# Mutating a nanobody against a phage tail protein

The target was a phage tail protein from Enterobacteriaceae.

Target sequence: MNYVYSAKNNVFFPVILLDSYKAAGWDTSDVVPVEESVQVEFTTYKKGKICTPGADGMPAWGDVPIVTPPHGDGDAVSPESLAL

Starting nanobody, numbered sequentially along the chain: QVKLEESGGGLVQAGGSLRLSCAASGSLSSLLSVGWFRQAPGKEREFVADIRIDDGKTYYADSVKGRFTIYRDNYKNTVYLQMNSLKPEDTAVYYCNAIHRYTRGMYWGQGTQVTVSS

Here is the predicted structure of the unmutated complex.
């Protein structure tokens, strides 16, 4: 396991850096180990989706929030800029 | 993919100051956070500072609190680390680190050397 997931922060911490994050005052009390395949899935671009904490404290897919009216720019928030 | 380019490292006397810059290839608004880690020879990389892009909340390692200040310039898509009262133990390669707002992917710069002489 190379990563842990924090639902409170909605962040994947590399295990090797976890102690340094904790020492700096990040709340790491809720971290759970995740398989590399899970970390890869939820950090890889998925159109219209955002990584969000699931009810079980594991990552899950949610929908990108609409932050602008549909008139004027198409998708409200464009994850396409994430994929390069 | 986010590209990060650090600059501003160098050699400085103890008690001096440096400002590091981390320029992002895209808009800072696509990032959850930008921060800095450092790695001294023979040591593990350690957290230094971080700023959340949405609300400007900052985190600092205890060893740098009161001496280092992280801040952002959304116009220039750049995050800065102002380092004051530098000590020899601050000598390290400093790496910019970003977390993408949506994918939560973590990105790293190539590093910039900071050397503090006594």
């Amino acid at each position: 396991m190379n990563y842990v997931y924090s639902a409170k922060n909605n962040v994947f911490f590399p295990v090797i850096l976890l102690d340094s994050y904790k020492a700096a005052g990040w709340d790491t009390s809720d971290v759970v180990p995740v398989e590399e395949s899970v970390q890869v899935e939820f950090t890889t671009y998925k159109k219209g989706k955002i990584c969000t904490p699931g009810a079980d404290g594991m990552p899950a897919w949610g929908d990108v929030p609409i932050v602008t009216p549909p008139h004027g720019d198409g998708d409200a928030v464009s994850p396409e800029s994430l994929a390069l | 993919q986010v590209k990060l380019e650090e600059s501003g490292g160098g050699l400085v006397q103890a008690g001096g100051s440096l400002r590091l810059s981390c320029a992002a290839s895209g808009s800072l608004s696509s990032l959850l956070s930008v921060g800095w880690f450092r790695q001294a020879p023979g040591k593990e990389r350690e957290f230094v500072a971080d700023i959340r892009i949405d609300d400007g909340k900052t985190y600092y390692a205890d060893s740098v609190k009161g001496r280092f200040t992280i801040y952002r310039d959304n116009y220039k898509n750049t995050v800065y680390l102002q380092m004051n009262s530098l000590k020899p133990e601050d000598t390290a390669v400093y790496y910019c680190n970003a977390i993408h707002r949506y994918t939560r992917g973590m990105y790293w710069g190539q590093g910039t050397q900071v050397t503090v002489s006594s």

All structures and mutation effects were inferred from computed predictions, not measured.

## CDR3 at the target's strands and T43

The first mutant, Y102->H + R104->S, was predicted to grip the target about as well as the starting nanobody, which remained the current lead. In CDR3, H102 kept the tyrosine's contact with target I50 and its main-chain hydrogen bond with C51. S104 still bonded to the target's N10 backbone and added a bond to that residue's side chain. The binder shifted, gaining contacts around target W26 while losing some framework contacts, so the changes may have cancelled out.

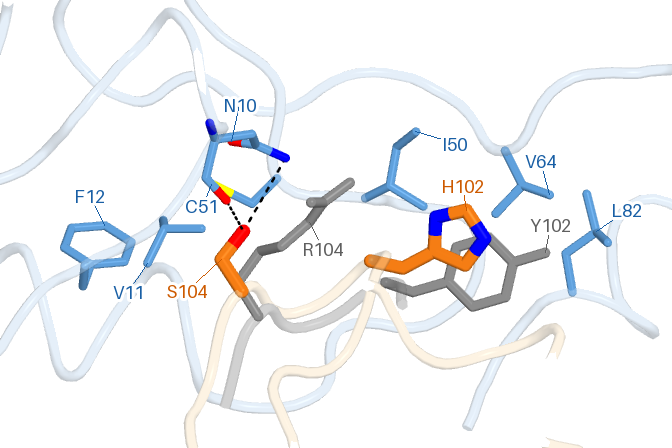
Y102->H + R104->S near target N10, F12, I50 and C51, with old side chains gray, new ones orange and target residues blue. Dashes in these pictures mark polar contacts in a single prediction; the discussion ignores those that don't recur across predictions.

As for H100->N + Y102->A, the binder ended up with weaker predicted binding than the current lead. H100 had rested against target L82, whereas asparagine found no lasting partner. A102 kept the main-chain bond with target C51 but no longer reached I50, and the binder moved. Losing side-chain contact with these greasy residues was the likely cost.

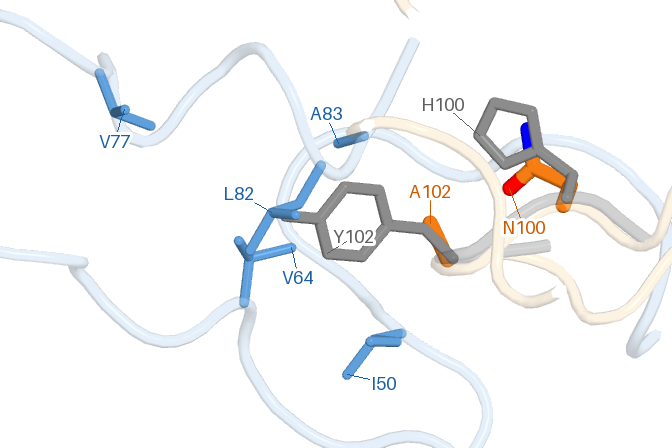
H100->N + Y102->A beside target I50, V64 and L82.

In silico, I99->T + T103->I lowered affinity sharply. In the current lead, I99 had sat against target V11, and T103 against T43 and L82. The mutations made one CDR3 site more polar and the other greasier, but the mutant could not be placed reliably, leaving it unclear which mattered.

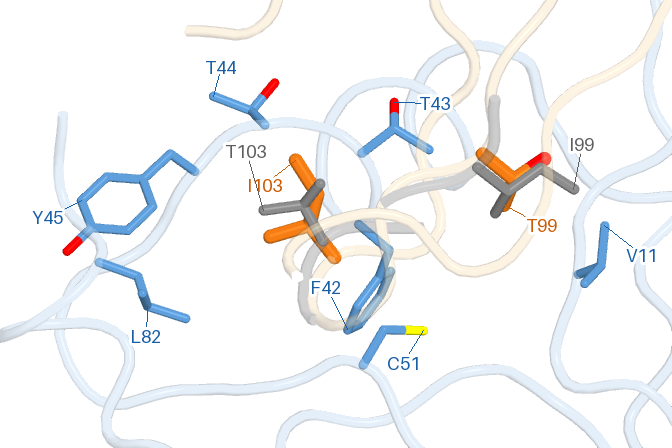
I99->T + T103->I with target V11, T43 and L82.

## CDR2 and CDR3 around target W26, T43 and I50

Relative to the current lead, R52->D + G105->I seemed to strongly disfavor the modelled complex. R52 in CDR2 had only grazed target N9 and W26, as G105 in CDR3 had grazed T43. No dependable binding arrangement emerged. Those light contacts explained little, though a reversed charge or a branched side chain in place of glycine could have been disruptive.

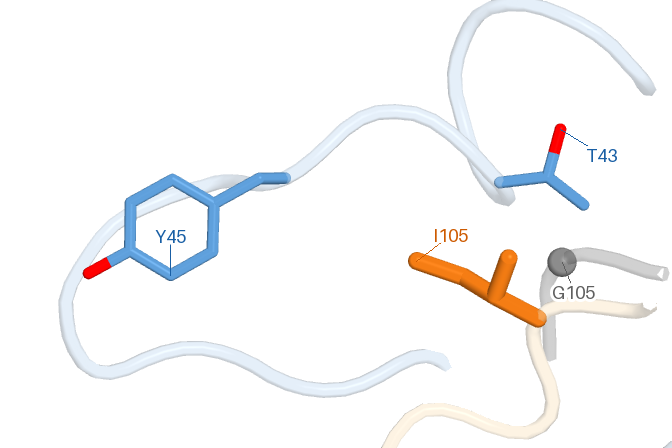
G105->I next to target T43 and Y45.

Modelling suggested that D50->R + Y59->T greatly loosened binding. Both original CDR2 residues had leaned on target W26, and the mutant had no well-defined position on the target. A long cation at 50 might have crowded the indole, while threonine at 59 might have been too short to cover it.

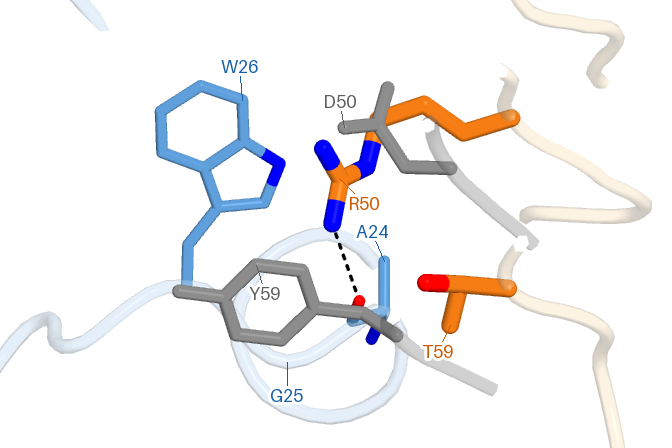
D50->R + Y59->T around target A24, G25 and W26.

The predicted effect of T103->I + M106->F was a large drop in target engagement. T103 had contacted target T43 and L82, and M106, further along CDR3, had lain against P14. A rigid ring might fit that proline less easily than flexible methionine, but there was no trustworthy complex to check this against.

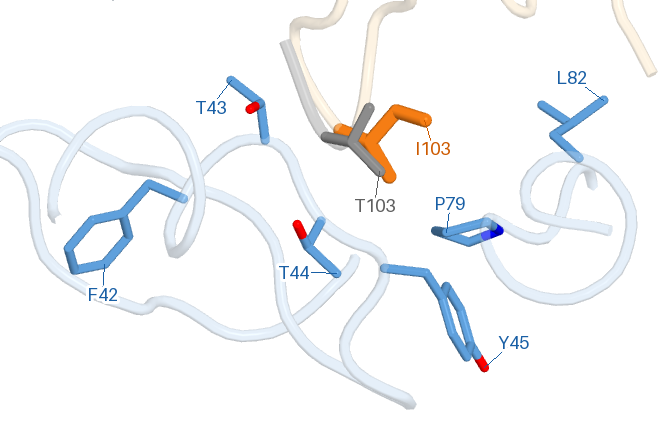
T103->I among target T43, T44, Y45 and L82.

With D50->L + Y102->A, the binder was expected to grip the target less well. The mutations replaced the aspartate beside target W26 and removed the ring that met I50, and the resulting placement was uncertain. Both mutants carrying A102 had lost ground, hinting that this position needed a larger side chain.

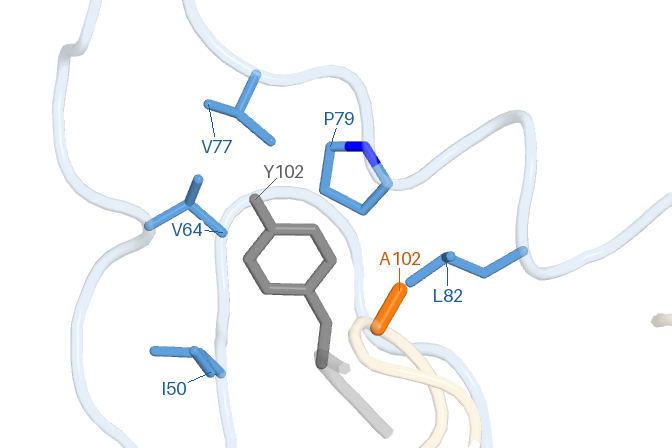
Y102->A overlaid on the earlier design's pose, near target I50, V64 and L82.

As for R52->F + Y102->L, the binder ended up binding better in the prediction, and this mutant became the current lead. F52 settled against target W26, which arginine had merely brushed. L102 preserved the contact with target I50 and the main-chain bond with C51 while also reaching V64 and L82. Both mutations matched nonpolar surfaces, so either could have contributed.

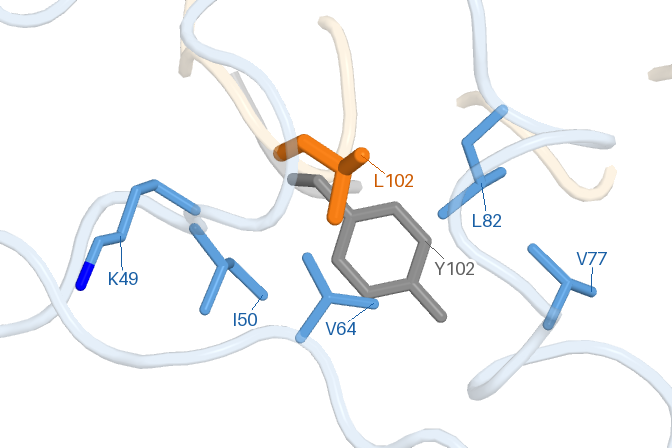
Y102->L amid target I50, V64 and L82.

## CDR1 and CDR3 near target V11, T43 and the C-terminus

In silico, L32->Q + I99->L cut affinity steeply against the new lead. I99 had pressed on target V11, with L32 of CDR1 lightly touching N10 and V11. The mutant gave no credible complex. Added polarity beside the valine, or different branching at 99, may have spoiled a small hydrophobic patch.

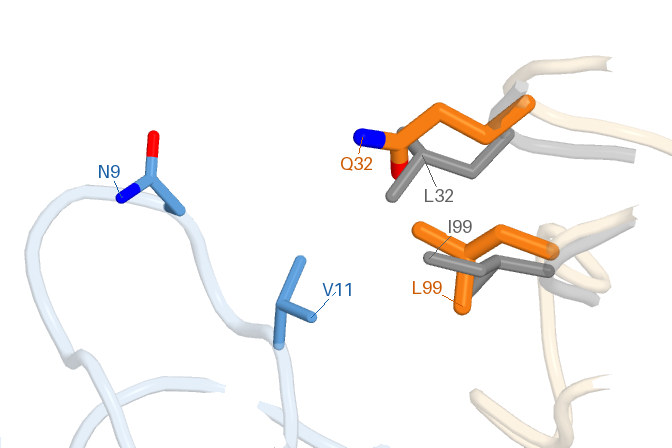
L32->Q + I99->L beside target N9 and V11.

Relative to the current lead, H100->L + G105->A seemed to strongly favor the modelled complex, and both mutations were carried forward. A105 made firm contact with target T43, which glycine had only skimmed. Next door, binder R104 gained a contact with target V11 and a main-chain hydrogen bond with F42. H100 had been just within reach of target L84, and L100 had no consistent partner. Alanine may have filled a small gap and steadied CDR3, though an indirect contribution from leucine was also possible.

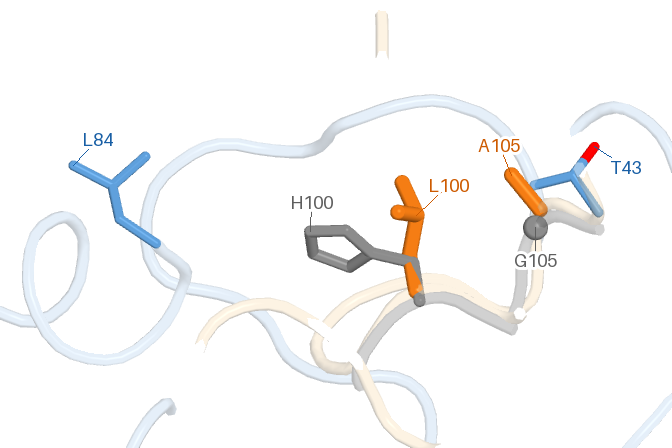
H100->L + G105->A with target T43 and L84.

Modelling suggested that S29->L + R104->Y made binding much looser. S29 in CDR1 had scarcely met target L82, but R104 had hydrogen-bonded to the backbone of target N10 and F42 and lain along N10, V11, F12 and C51. With no reliable structure for the mutant, a poor fit of the broad ring at this site was only a plausible explanation.

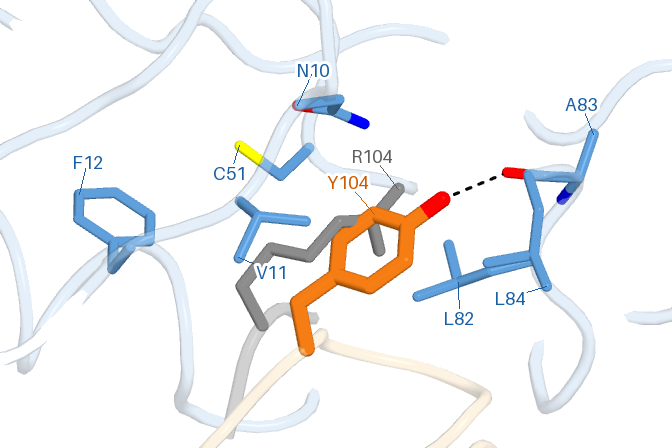
R104->Y near target N10, V11, F12 and C51.

The computed effect of S27->G + L102->I was reduced target engagement. G27 lost the serine's marginal contact with target L84. I102 held on to target I50 and the C51 bond but gave up V64 and A83. Isoleucine branches closer to the backbone than leucine, which may have changed how it fitted this patch.

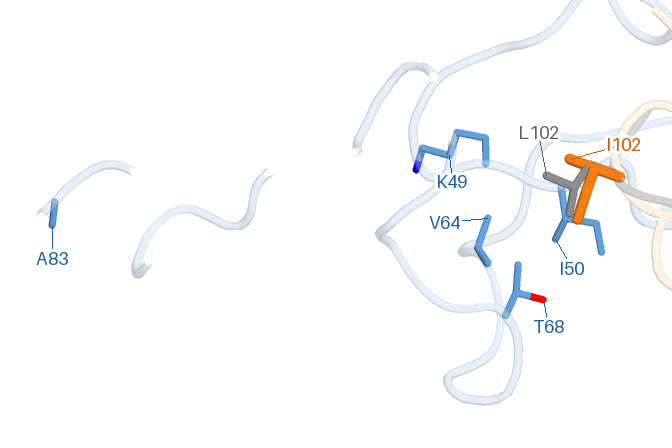
L102->I beside target I50, V64 and A83.

With R101->K + L102->I, the binder's predicted grip was far worse than the current lead's. R101 had brushed target I50 and L82, while lysine brushed only I50. This time I102 reached target I50, P79, L82 and A83 and kept the C51 bond, but again missed V64. Binder R104 also lost its contact with target V11 and its bond with F42, suggesting that two conservative mutations had together disturbed the loop.

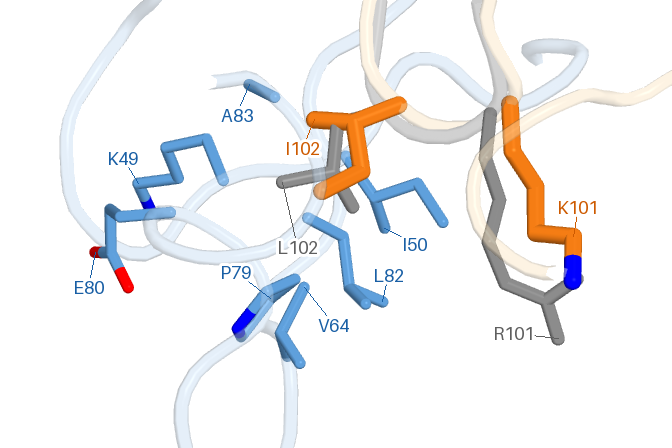
R101->K + L102->I among target I50, V64, P79, L82 and A83.

As for L32->F + T58->I, predicted binding ended up better, making this mutant the current lead. F32 rested against target V11, where leucine had made only glancing contact. Neither threonine nor isoleucine at CDR2 position 58 consistently touched the target. Fuller coverage of the valine was the simplest reading, although the mutations were not tested separately.

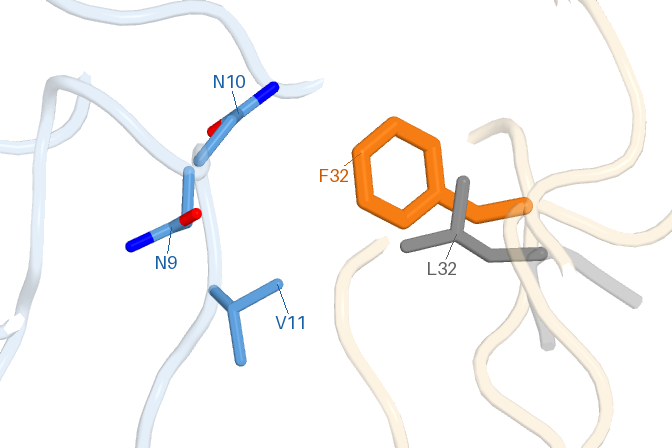
L32->F next to target N9, N10 and V11.

## CDR3 at target N10 and F42

In silico, N97->M + R104->P brought a large loss of affinity. N97 had lain at the edge of target Y21, while R104 had supplied the bonds to target N10 and F42. The mutant's binding geometry was unresolved. Proline lacks an amide hydrogen and restricts the backbone, so it probably suited this hydrogen-bonded stretch poorly.

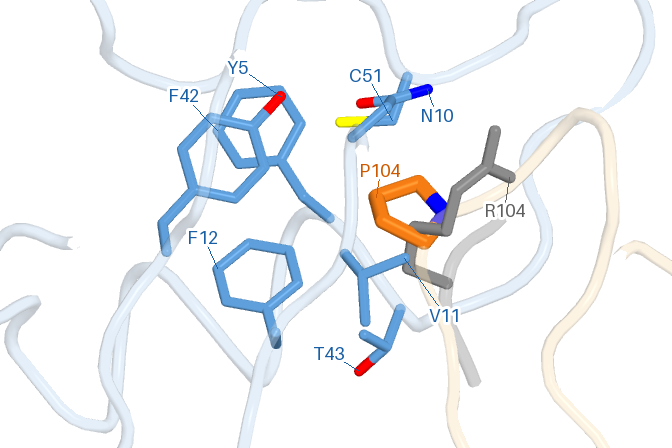
R104->P near target N10, F12, F42 and C51.

Relative to the current lead, Y59->K + R104->G seemed to heavily disfavor the predicted complex, and no convincing placement was found. Y59 had covered target G25 and W26. Glycine removed the side chain lying along target N10, F12 and C51 and probably made CDR3 floppier, so both areas could have suffered.

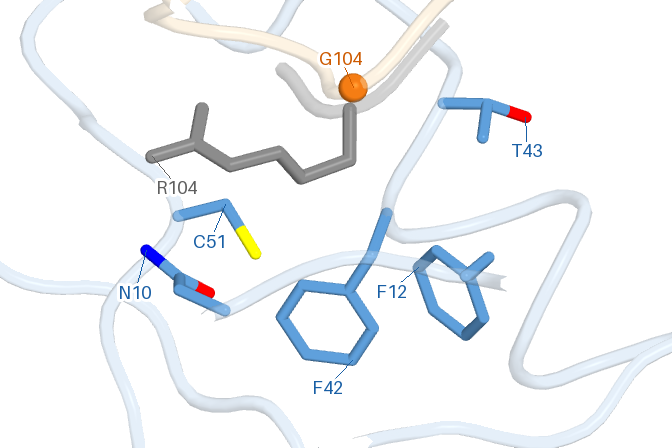
R104->G superimposed on the earlier design's pose, with target N10, F12, F42 and C51.

## The surfaces around target W26 and T44

The modelled complex suggested that D50->N + Y59->R left binding about the same, so the current lead stayed. Both new residues still met target W26, although R59 lost the tyrosine's contact with G25. Apparently neither a negative charge at 50 nor a ring at 59 was essential, at least in this combination.

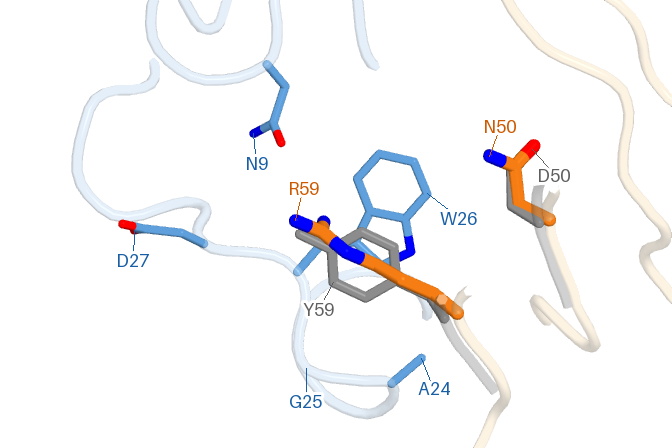
D50->N + Y59->R around target G25, W26 and D27.

Predicted target engagement with Y59->F + T103->I was comparable to the current lead's, and neither mutation was kept. F59 covered target G25 and W26 without the hydroxyl. I103 retained target T43 and T44 and added Y45 and W61, with no net benefit. This tolerance cast suspicion on its earlier partners, I99->T and M106->F, although the surrounding sequence had since changed.

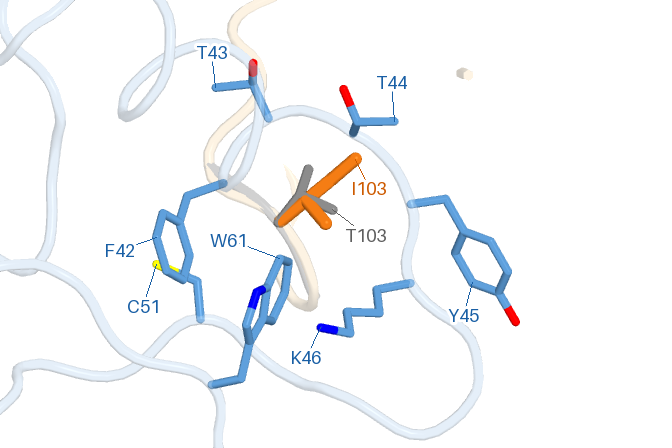
T103->I among target T43, T44, Y45 and W61.

With V34->M + F52->R, the binder was predicted to grip about as well as before, and the current lead stood. Position 34 in CDR1 had no persistent target contact with either residue. Restoring R52 left only light contact with target N9 and W26. That this cost so little suggested that Y102->L had mattered more in the earlier pair, without proving it.

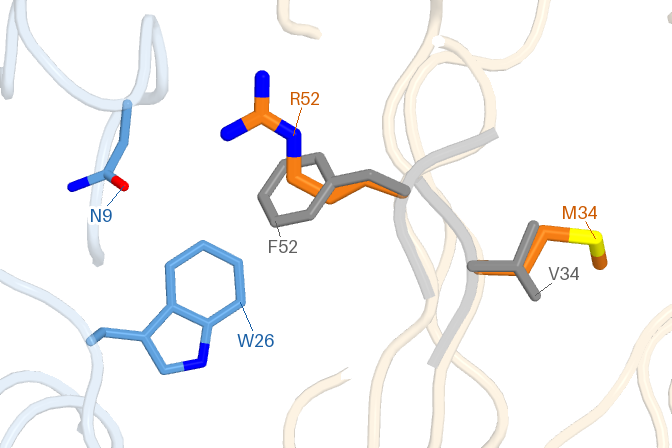
V34->M + F52->R with target N9 and W26.

## The whole interface

The best design overall carried L32->F + R52->F + T58->I + H100->L + Y102->L + G105->A. It was predicted to bind far better than the starting nanobody, with a confidently modelled interface.

Final sequence: QVKLEESGGGLVQAGGSLRLSCAASGSLSSLFSVGWFRQAPGKEREFVADIFIDDGKIYYADSVKGRFTIYRDNYKNTVYLQMNSLKPEDTAVYYCNAILRLTRAMYWGQGTQVTVSS

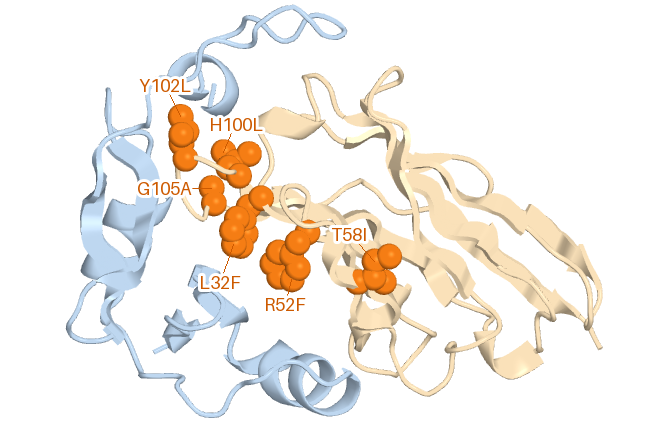
The final complex, with the target pale blue, the binder pale orange and side chains that differ from the start as orange spheres.

The predictions favored a CDR3 that paired its main chain with the target, through binder 102 to target C51 and binder 104 to target F42. The preferred side chains were leucine at 102 for target I50, V64 and A83, arginine at 104 for N10 and F12, and a small alanine at 105 for T43, introduced together with L100. Serine at 104 was tolerated in one early pair, and position 103 could take threonine or isoleucine in the later background.

Around that loop, the models favored nonpolar cover, with binder F32 and I99 on target V11 and binder M106 on target P14. Framework residues F37, F47 and W108, never mutated, covered the target's helical stretch from L17 to A24. CDR2 had more latitude around target W26, accepting aspartate or asparagine at 50, phenylalanine or arginine at 52, and tyrosine, phenylalanine or arginine at 59.

Because mutations always came in pairs, the warnings were provisional. The predictions argued mainly against tyrosine, proline or glycine at binder position 104, alanine or isoleucine at 102, a bulky residue at 105, arginine or leucine at 50, and replacing I99 or M106.